# Shaping an antibody Fv against baculoviral IAP repeat-containing protein 3

The target is a fragment of human baculoviral IAP repeat-containing protein 3, or cIAP2, a member of the inhibitor of apoptosis family.

Target sequence: MGSSHHHHHHSSGLVPRGSHMLSCELYRMSTYSTFPAGVPVSERSLARAGFYYTGVNDKVKCFCCGLMLDNWKRGDSPTEKHKKLYPSCRFVQSLNSV

Starting Fv: VH: EVQLEQSGAELMKPGASVKISCKATGYTFPYLSIEWIKQRPGHSLEWIGEIIPKEGKTYYNEKVKGKVTFTADASSNTAYMQLSSLTSEDSAVYYCARREDGETYWGQGTTLTVSS VL: DIELTQSPATLSVTPGDSVSLSCRASQSVFIILHWYQQKSHESPRLLIKYASERLSGIPSRFSGSGSGTDFTLSINSVETEDFGVYFCQQDLRMPATFGGGTKLDIK

In silico complex, binder last:
């Protein structure tokens, strides 16, 4: 979707879009078993935004684009921050269609 | 397309310091990491760490604490890795890499030889 | 650190053979396990990401499977261009780690 701006759009959609388990929000949530208490952003909202947990502090990473974020503050919207910082992420763009 | 170009081979003496560069070209977002990977001859790949150029934020493998320093110049899209107090164990090929949109792009590698 | 153990260390095959390379993680990496090919004097090349997702341009004879701790890279009908070293990598937990590699030799 967003990554297909090339004039000659061969299979540069680089990887098959699949139903692999990391495309599933619930599966990403399972990576948060050691997520620190007291982080003011929920694990569910992080997972919903495409992030899985890296195991270090509150650092999370998008399964699709590789964006890595931490230092979450009260009032942060993981989805909106993801869109702001990397709007061409194919996962982020897929969220807009719902 | 993202391309990563690294600085040339280095021949250094023990105890010296060296700085290896990695310049990114093509479409790059400043919030994605540049990673550094070490490979000694005949050995596997070893993740050294990474830097987020826009913020200057760094993450290091604990095994290289005190040995390696990452910096970046966002205006030239260039990341740097400095190795200090060189020993023969630092002799390796060093790669920079960048994951973007499901691909991983690798620099061509920089060979460091530390010889007395 | 998550240790990745690859086996066998070396695999000698005749072109046309089908082979399986093993990667075992010391703790679950879910499906956050990637496979690279490295030929002599070249940078690594990503073949498979997230255990089973083949990258564009990678021949269909390459496939990956597994989740959790046990992963397999399969090559159906090995070709002479497949000679090289294959590494698995996890980047679920910092530090990212690589397996020791499997060298695929053409007999």

The site runs from a helical patch around target Leu22, Tyr27 and Thr31, across strands carrying Tyr52, Lys61, Leu67 and Met68, to loops holding Thr54, Lys59, Cys64, Cys65 and Tyr86. The light chain covers the helical end, and the heavy chain the Tyr86 end. Numbering is sequential along each chain.

All structures and outcomes here come from calculation, and none has been measured. Each variant is built on, and compared with, the best design so far, called the working design.

## 1. Heavy F29S

Judged against the starting Fv, heavy F29S confers improved predicted binding. Heavy Phe29 in CDR-H1 rests against target Tyr86, and the much smaller serine keeps that contact, so the ring appears unnecessary. Light Arg93 also gains a hydrogen bond to the target Thr54 backbone, though the contacts give no clear cause for the improvement. The mutation enters the working design.

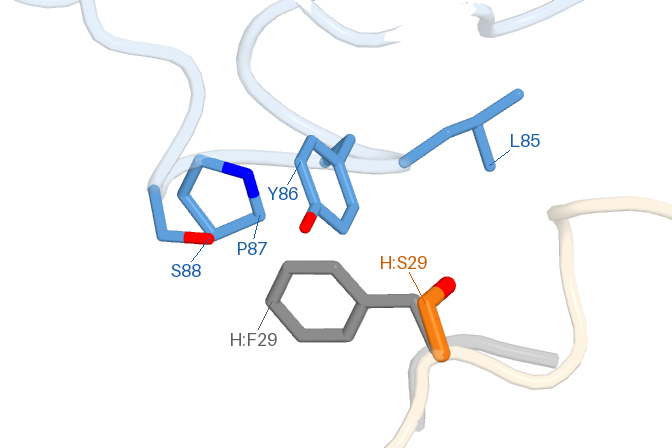
Heavy F29S near target Leu85, Tyr86 and Ser88, with the old side chain gray, the new one orange and target residues blue. Each close-up shows one of several predicted models, with close polar atoms joined by dashes; the description keeps to bonds found in a majority of the models.

## 2. Heavy R99F

The predicted outcome for heavy R99F is a wash. Heavy Arg99 in CDR-H3 sits close to the like charge of target Lys61. Phenylalanine removes that pairing and lies against target Cys65 and Gly66, while several light CDR-L3 contacts shift. Relieving the repulsion sounds attractive, but it may cost little to begin with. Arginine stays.

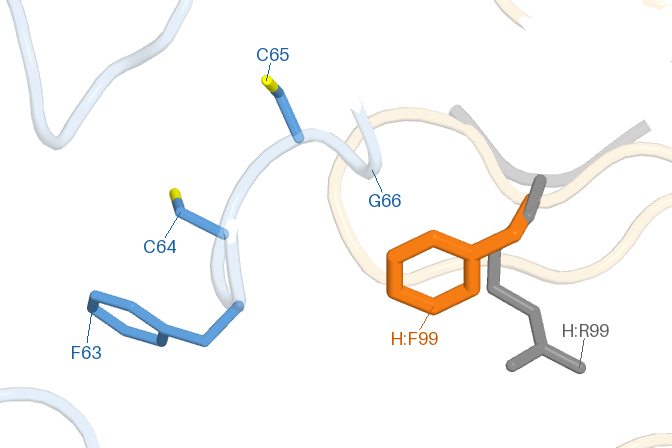
Heavy R99F beside target Phe63, Cys64, Cys65 and Gly66.

## 3. Light F30Y

For the light F30Y variant, modelled binding probably persists unchanged. Both rings at this CDR-L1 position lie on target Tyr27, Ser30 and Thr31, and the hydroxyl adds a hydrogen bond to the Ser30 backbone. Elsewhere, CDR-L3 gains contacts, but others go, including the backbone bond from heavy Gly102 to target Cys64. Phenylalanine is retained.

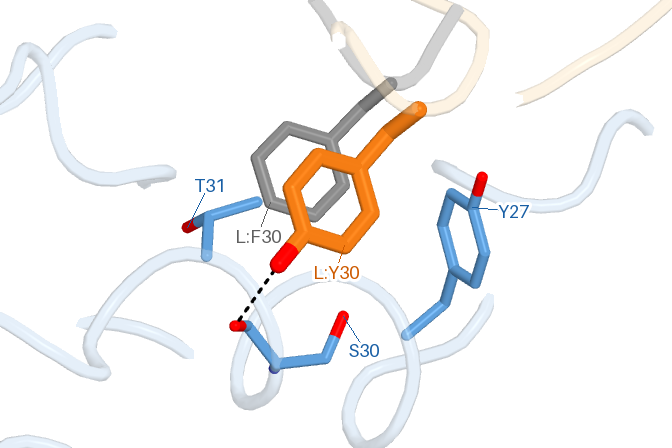
Light F30Y with target Tyr27, Ser30 and Thr31.

## 4. Light L92Y

If we introduce light L92Y, we expect steady binding. Light Leu92 in CDR-L3 packs against target Tyr52. The tyrosine meets target Thr54 instead, and neighboring light Arg93 loses its hold on that threonine. The larger ring seems merely to exchange one contact for another, and it is not kept.

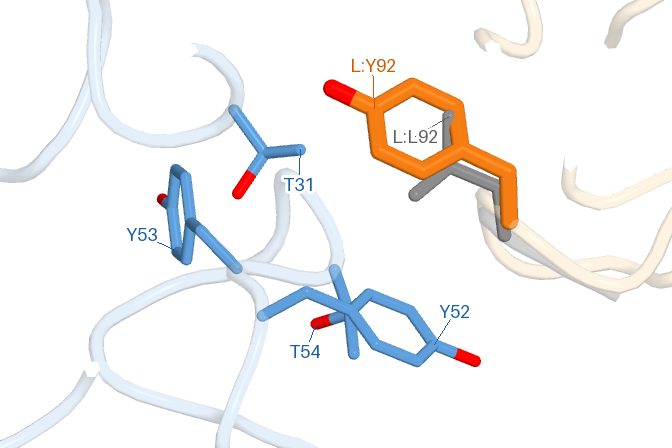
Light L92Y among target Thr31, Tyr52, Tyr53 and Thr54.

## 5. Heavy E100Q

Heavy E100Q produces tighter predicted binding than the working design. Heavy Glu100 in CDR-H3 both packs and hydrogen-bonds with target Tyr86. Glutamine keeps the bond without the packing, and heavy Tyr27 picks up a hydrogen bond to target Ser88. A neutral amide may be cheaper to strip of water than a carboxylate, especially next to acidic heavy Asp101. This mutation is carried forward.

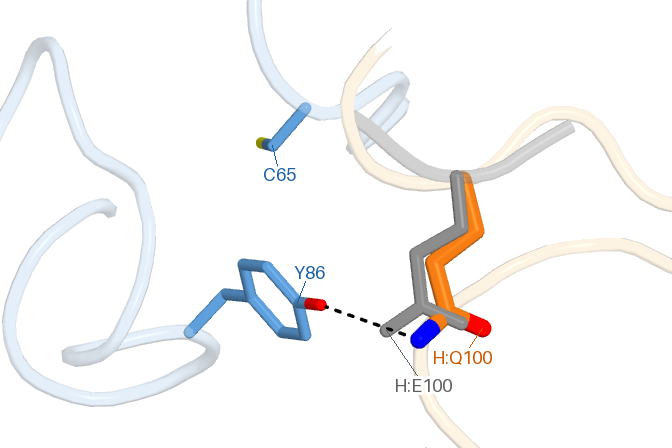
Heavy E100Q near target Cys65 and Tyr86.

## 6. Light L92V

Light L92V confers no change in computed binding. Valine is shorter than leucine but still reaches target Tyr52. With tyrosine also tolerated, the position appears undemanding about size. The bond from heavy Tyr27 to target Ser88 disappears at no net cost, which argues against its importance. Leucine remains.

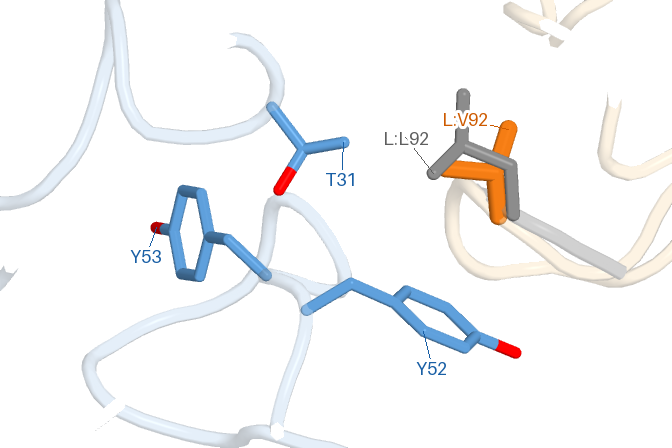
Light L92V beside target Thr31, Tyr52 and Tyr53.

## 7. Light F30Y

The predicted result for light F30Y, now on a background containing heavy E100Q, is again a draw. Tyrosine keeps the packing on target Tyr27, Ser30 and Thr31 and bonds to the Ser30 backbone, this time with no changes elsewhere. That bond perhaps only replaces one to water. The working design keeps phenylalanine.

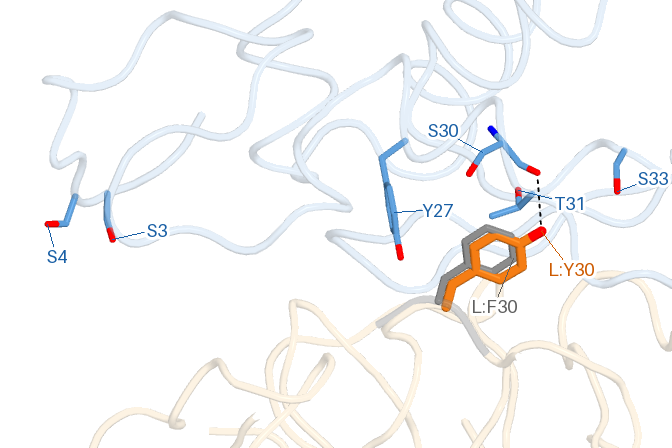
Light F30Y with target Tyr27, Ser30, Thr31 and Ser33.

## 8. Heavy D101K

For the heavy D101K variant, predicted binding deteriorates sharply. Heavy Asp101 in CDR-H3 makes a backbone-to-backbone hydrogen bond with target Cys65, and both bonds to and packs against target Tyr86. Lysine only grazes Tyr86 and makes neither bond. Since even the main-chain contact goes, the long, positive side chain probably unseats this part of the loop. Aspartate stays.

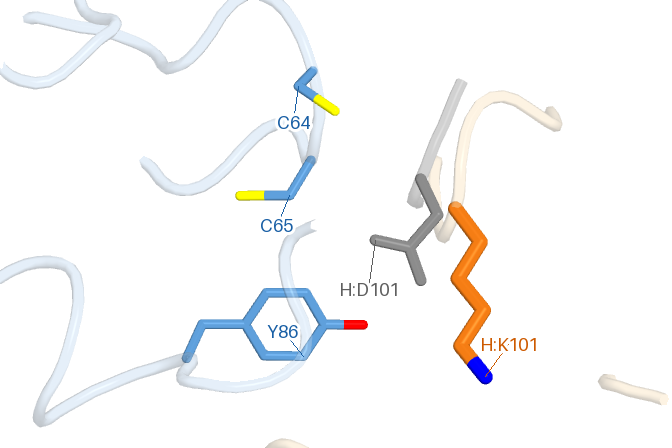
Heavy D101K beside target Cys64, Cys65 and Tyr86.

## 9. Light S52A

With light S52A, we expect binding to hold steady. Light Ser52 in CDR-L2 just brushes target Gly18, in the construct's N-terminal tag, and alanine makes no lasting contact. The hydroxyl seems to contribute little at this edge, and the mutation is set aside.

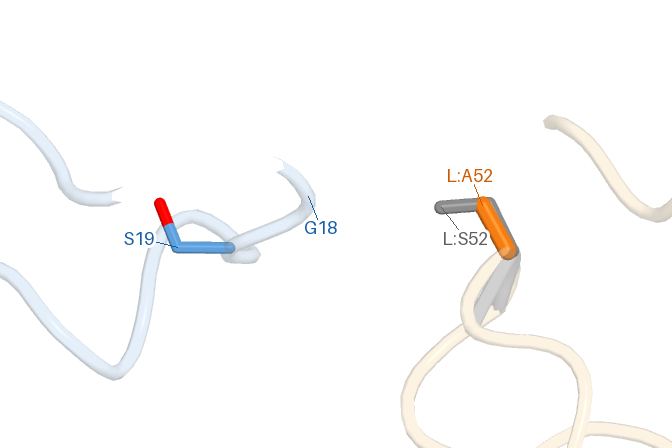
Light S52A near target Gly18 and Ser19.

## 10. Heavy L32A

Heavy L32A produces much looser modelled binding. Heavy Leu32 in CDR-H1 spans target Leu67 and Tyr86, and alanine reaches neither. Heavy Asp101 also stops packing on Tyr86, and heavy Tyr27 loses its bond to target Ser88. I infer that this position needs enough bulk to fill the space and support the neighboring contacts. Leucine is retained.

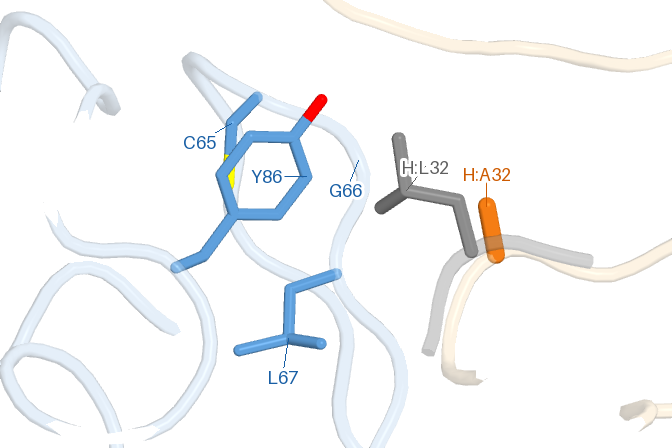
Heavy L32A with target Cys65, Gly66, Leu67 and Tyr86.

## 11. Light Y50F

Light Y50F confers no change in predicted binding. Light Tyr50 in CDR-L2 sits against target Leu22 and Phe63 and hydrogen-bonds to the Phe63 backbone. Phenylalanine gives up the bond but preserves the hydrophobic packing, so the hydroxyl looks dispensable. The working design is unchanged.

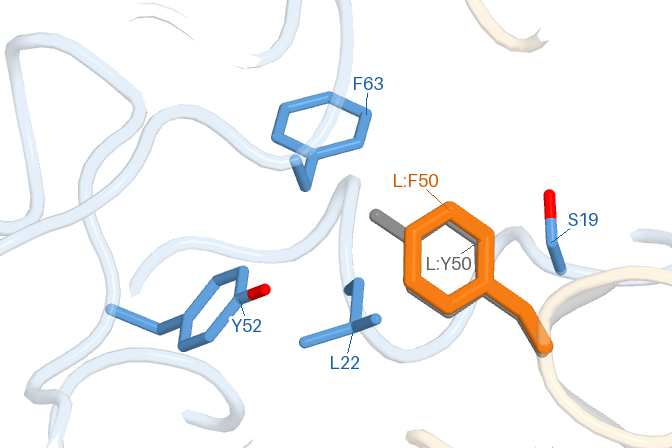
Light Y50F among target Ser19, Leu22, Tyr52 and Phe63.

## 12. Heavy I52E

The computed outcome for heavy I52E is a gain. Heavy Ile52 in CDR-H2 only skims target Met68, and glutamate has no persistent partner, so direct contacts do not explain it.

The surroundings do shift. Heavy Tyr59 gives up a bond to target Asp70 and packs on target Val56, light Asp91 gains a backbone hydrogen bond with target Tyr52, and light Met94 settles on target Thr54, while light Arg93 leaves target Gly55. The benefit may come from this reseating. The mutation joins the working design.

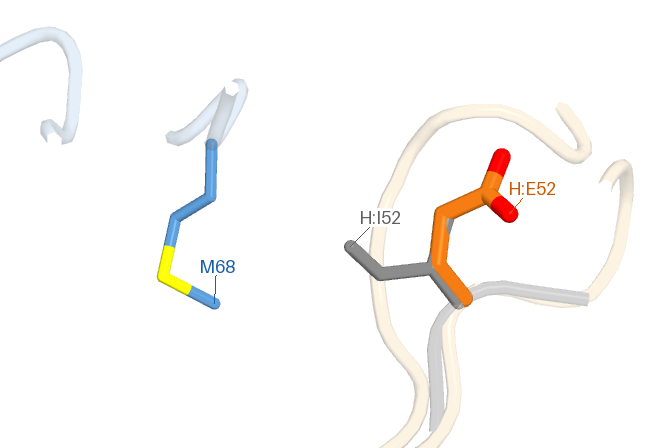
Heavy I52E near target Met68.

## 13. Heavy R99W

For the heavy R99W variant, predicted binding stays about the same. Tryptophan removes the like-charge pairing with target Lys61, but makes only glancing contact with that lysine and the stretch from Phe63 to Gly66. As with phenylalanine, trading the charge for a ring brings no net benefit, so arginine remains.

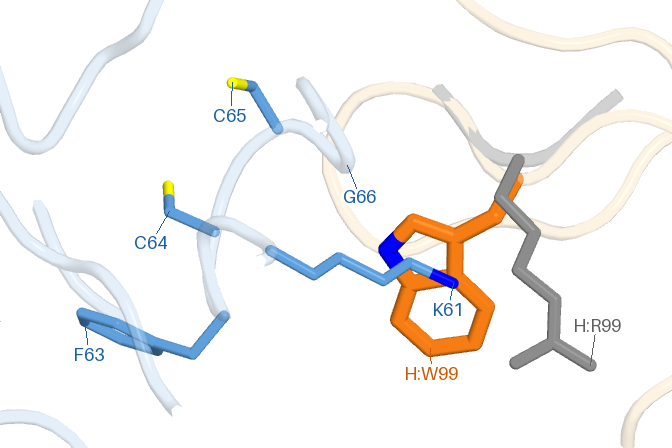
Heavy R99W beside target Lys61 and Phe63 through Gly66.

## 14. Light M94R

If we introduce light M94R, we expect far looser binding. Light Met94 in CDR-L3 packs on target Thr54, Val56 and Lys59 and shares a backbone hydrogen bond with Thr54. Arginine retains only Lys59, and brings a positive charge up against it.

Heavy Glu50 also leaves target Met68, heavy Tyr59 leaves target Val56, and light Asp91 loses its bond with target Tyr52. Repulsion and lost nonpolar packing probably disturb both chains together. Methionine stays.

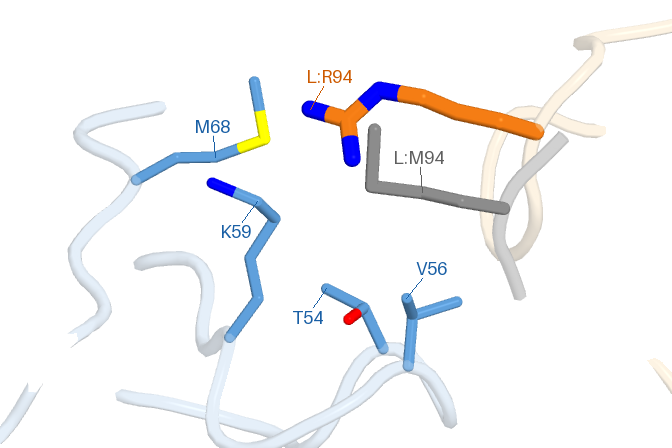
Light M94R among target Thr54, Val56, Lys59 and Met68.

## 15. Light R93N

Light R93N produces weaker predicted binding. Light Arg93 hydrogen-bonds to the backbones of target Thr31 and Tyr53, whereas the shorter asparagine makes only faint contact with target Thr54 and Gly55. The nearby contacts that arrived with heavy I52E also vanish. Arginine's reach and multiple donors probably help hold CDR-L3 in place, and it is kept.

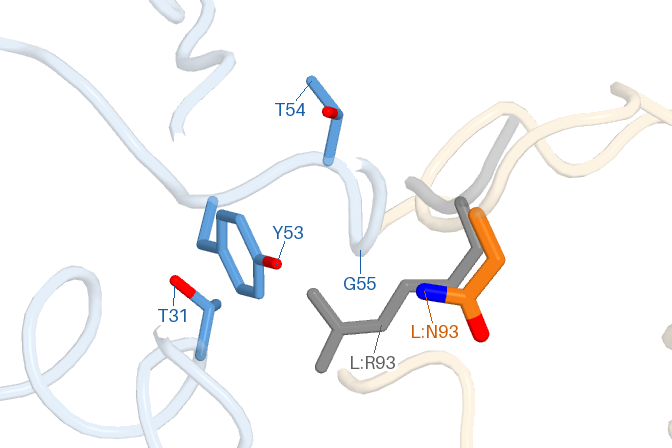
Light R93N with target Thr31, Tyr53, Thr54 and Gly55.

## 16. Light E53N

Light E53N confers diminished binding in the model. Light Glu53 in CDR-L2 bonds to target His20 in the starting Fv, but has no stable partner in the working design, and neither does asparagine. The contacts leave this loss unexplained, although a longer-range effect of the charge is possible. Glutamate is retained.

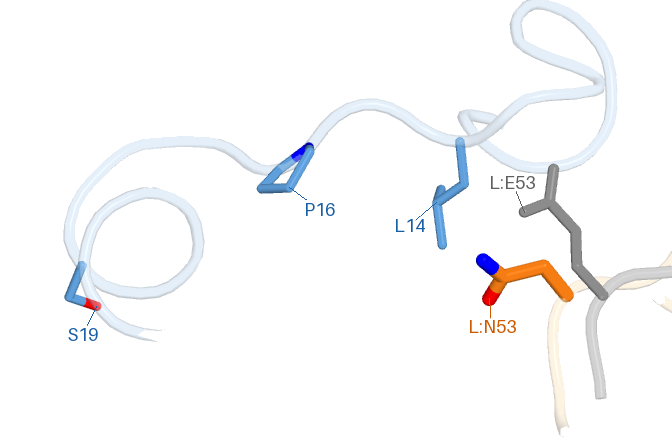
Light E53N near target Leu14, Pro16 and Ser19.

## 17. Light F30T

The predicted outcome for light F30T is a loss. Threonine still touches target Tyr27 but no longer covers Ser30 and Thr31. Since phenylalanine and tyrosine perform alike, this helical surface appears to want a broad ring, with or without a hydroxyl. Phenylalanine stays.

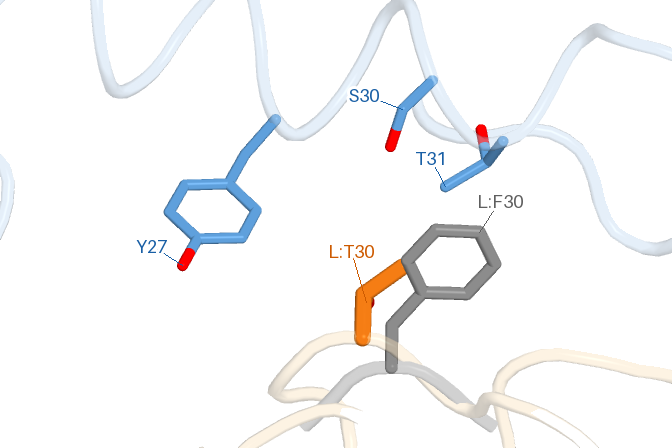
Light F30T with target Tyr27, Ser30 and Thr31.

## 18. Heavy L32H

For the heavy L32H variant, computed binding is essentially unchanged. Histidine keeps leucine's contacts with target Leu67 and Tyr86, extends to Cys65 and Gly66, and hydrogen-bonds to the Cys65 and Leu67 backbones. Set beside alanine, this suggests that filling the space is what counts, with the new bonds perhaps just paying for burial of a polar ring. Leucine remains.

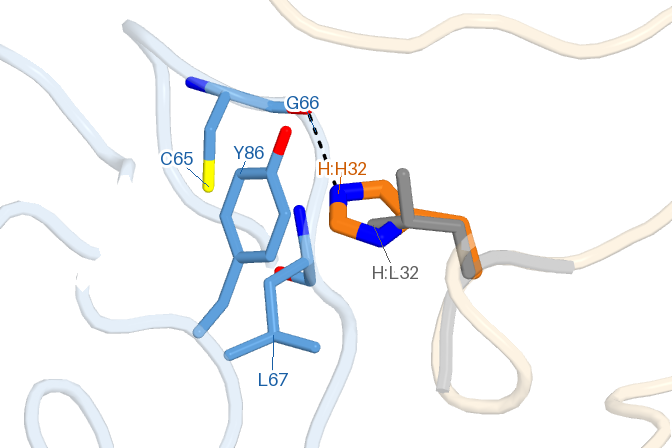
Heavy L32H among target Cys65, Gly66, Leu67 and Tyr86.

## The final design

The best design overall is variant 12, carrying heavy F29S+E100Q+I52E with the original light chain. It is predicted to bind far better than the starting Fv, and its interface is modelled with confidence.

Final Fv: VH: EVQLEQSGAELMKPGASVKISCKATGYTSPYLSIEWIKQRPGHSLEWIGEIEPKEGKTYYNEKVKGKVTFTADASSNTAYMQLSSLTSEDSAVYYCARRQDGETYWGQGTTLTVSS VL: DIELTQSPATLSVTPGDSVSLSCRASQSVFIILHWYQQKSHESPRLLIKYASERLSGIPSRFSGSGSGTDFTLSINSVETEDFGVYFCQQDLRMPATFGGGTKLDIK

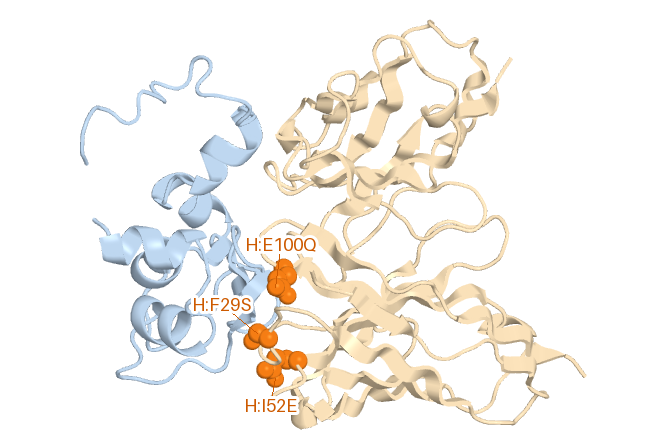
The whole final complex, with the target pale blue, the binder pale orange and the side chains that differ from the start as orange spheres.

## What this target wants

Around target Cys65, Leu67 and Tyr86, the predictions favor a space-filling leucine or histidine at heavy 32 and aspartate at heavy 101, with CDR-H3 bonded to the target's main chain. Nearby, they prefer serine to phenylalanine at heavy 29 and glutamine to glutamate at heavy 100. Glutamate is also favored over isoleucine at heavy 52, apparently indirectly.

On the light chain, they favor an aromatic ring at 30, arginine at 93 to reach the target backbone, and uncharged methionine at 94 against target Thr54, Val56 and Lys59. Glutamate is preferred at light 53, for reasons that remain unclear. The salt bridges from light Asp91 to target Lys61 and heavy Lys57 to target Asp70 are present at both start and finish, but are untested.

Heavy 99 and light 50, 52 and 92 tolerate the substitutions tried, and an added hydrogen bond does not by itself improve predicted binding. The changes the predictions warn against most are a positive charge at heavy 101 or light 94 and truncation of heavy 32, followed by shorter side chains at light 30 and 93 and loss of the light 53 glutamate.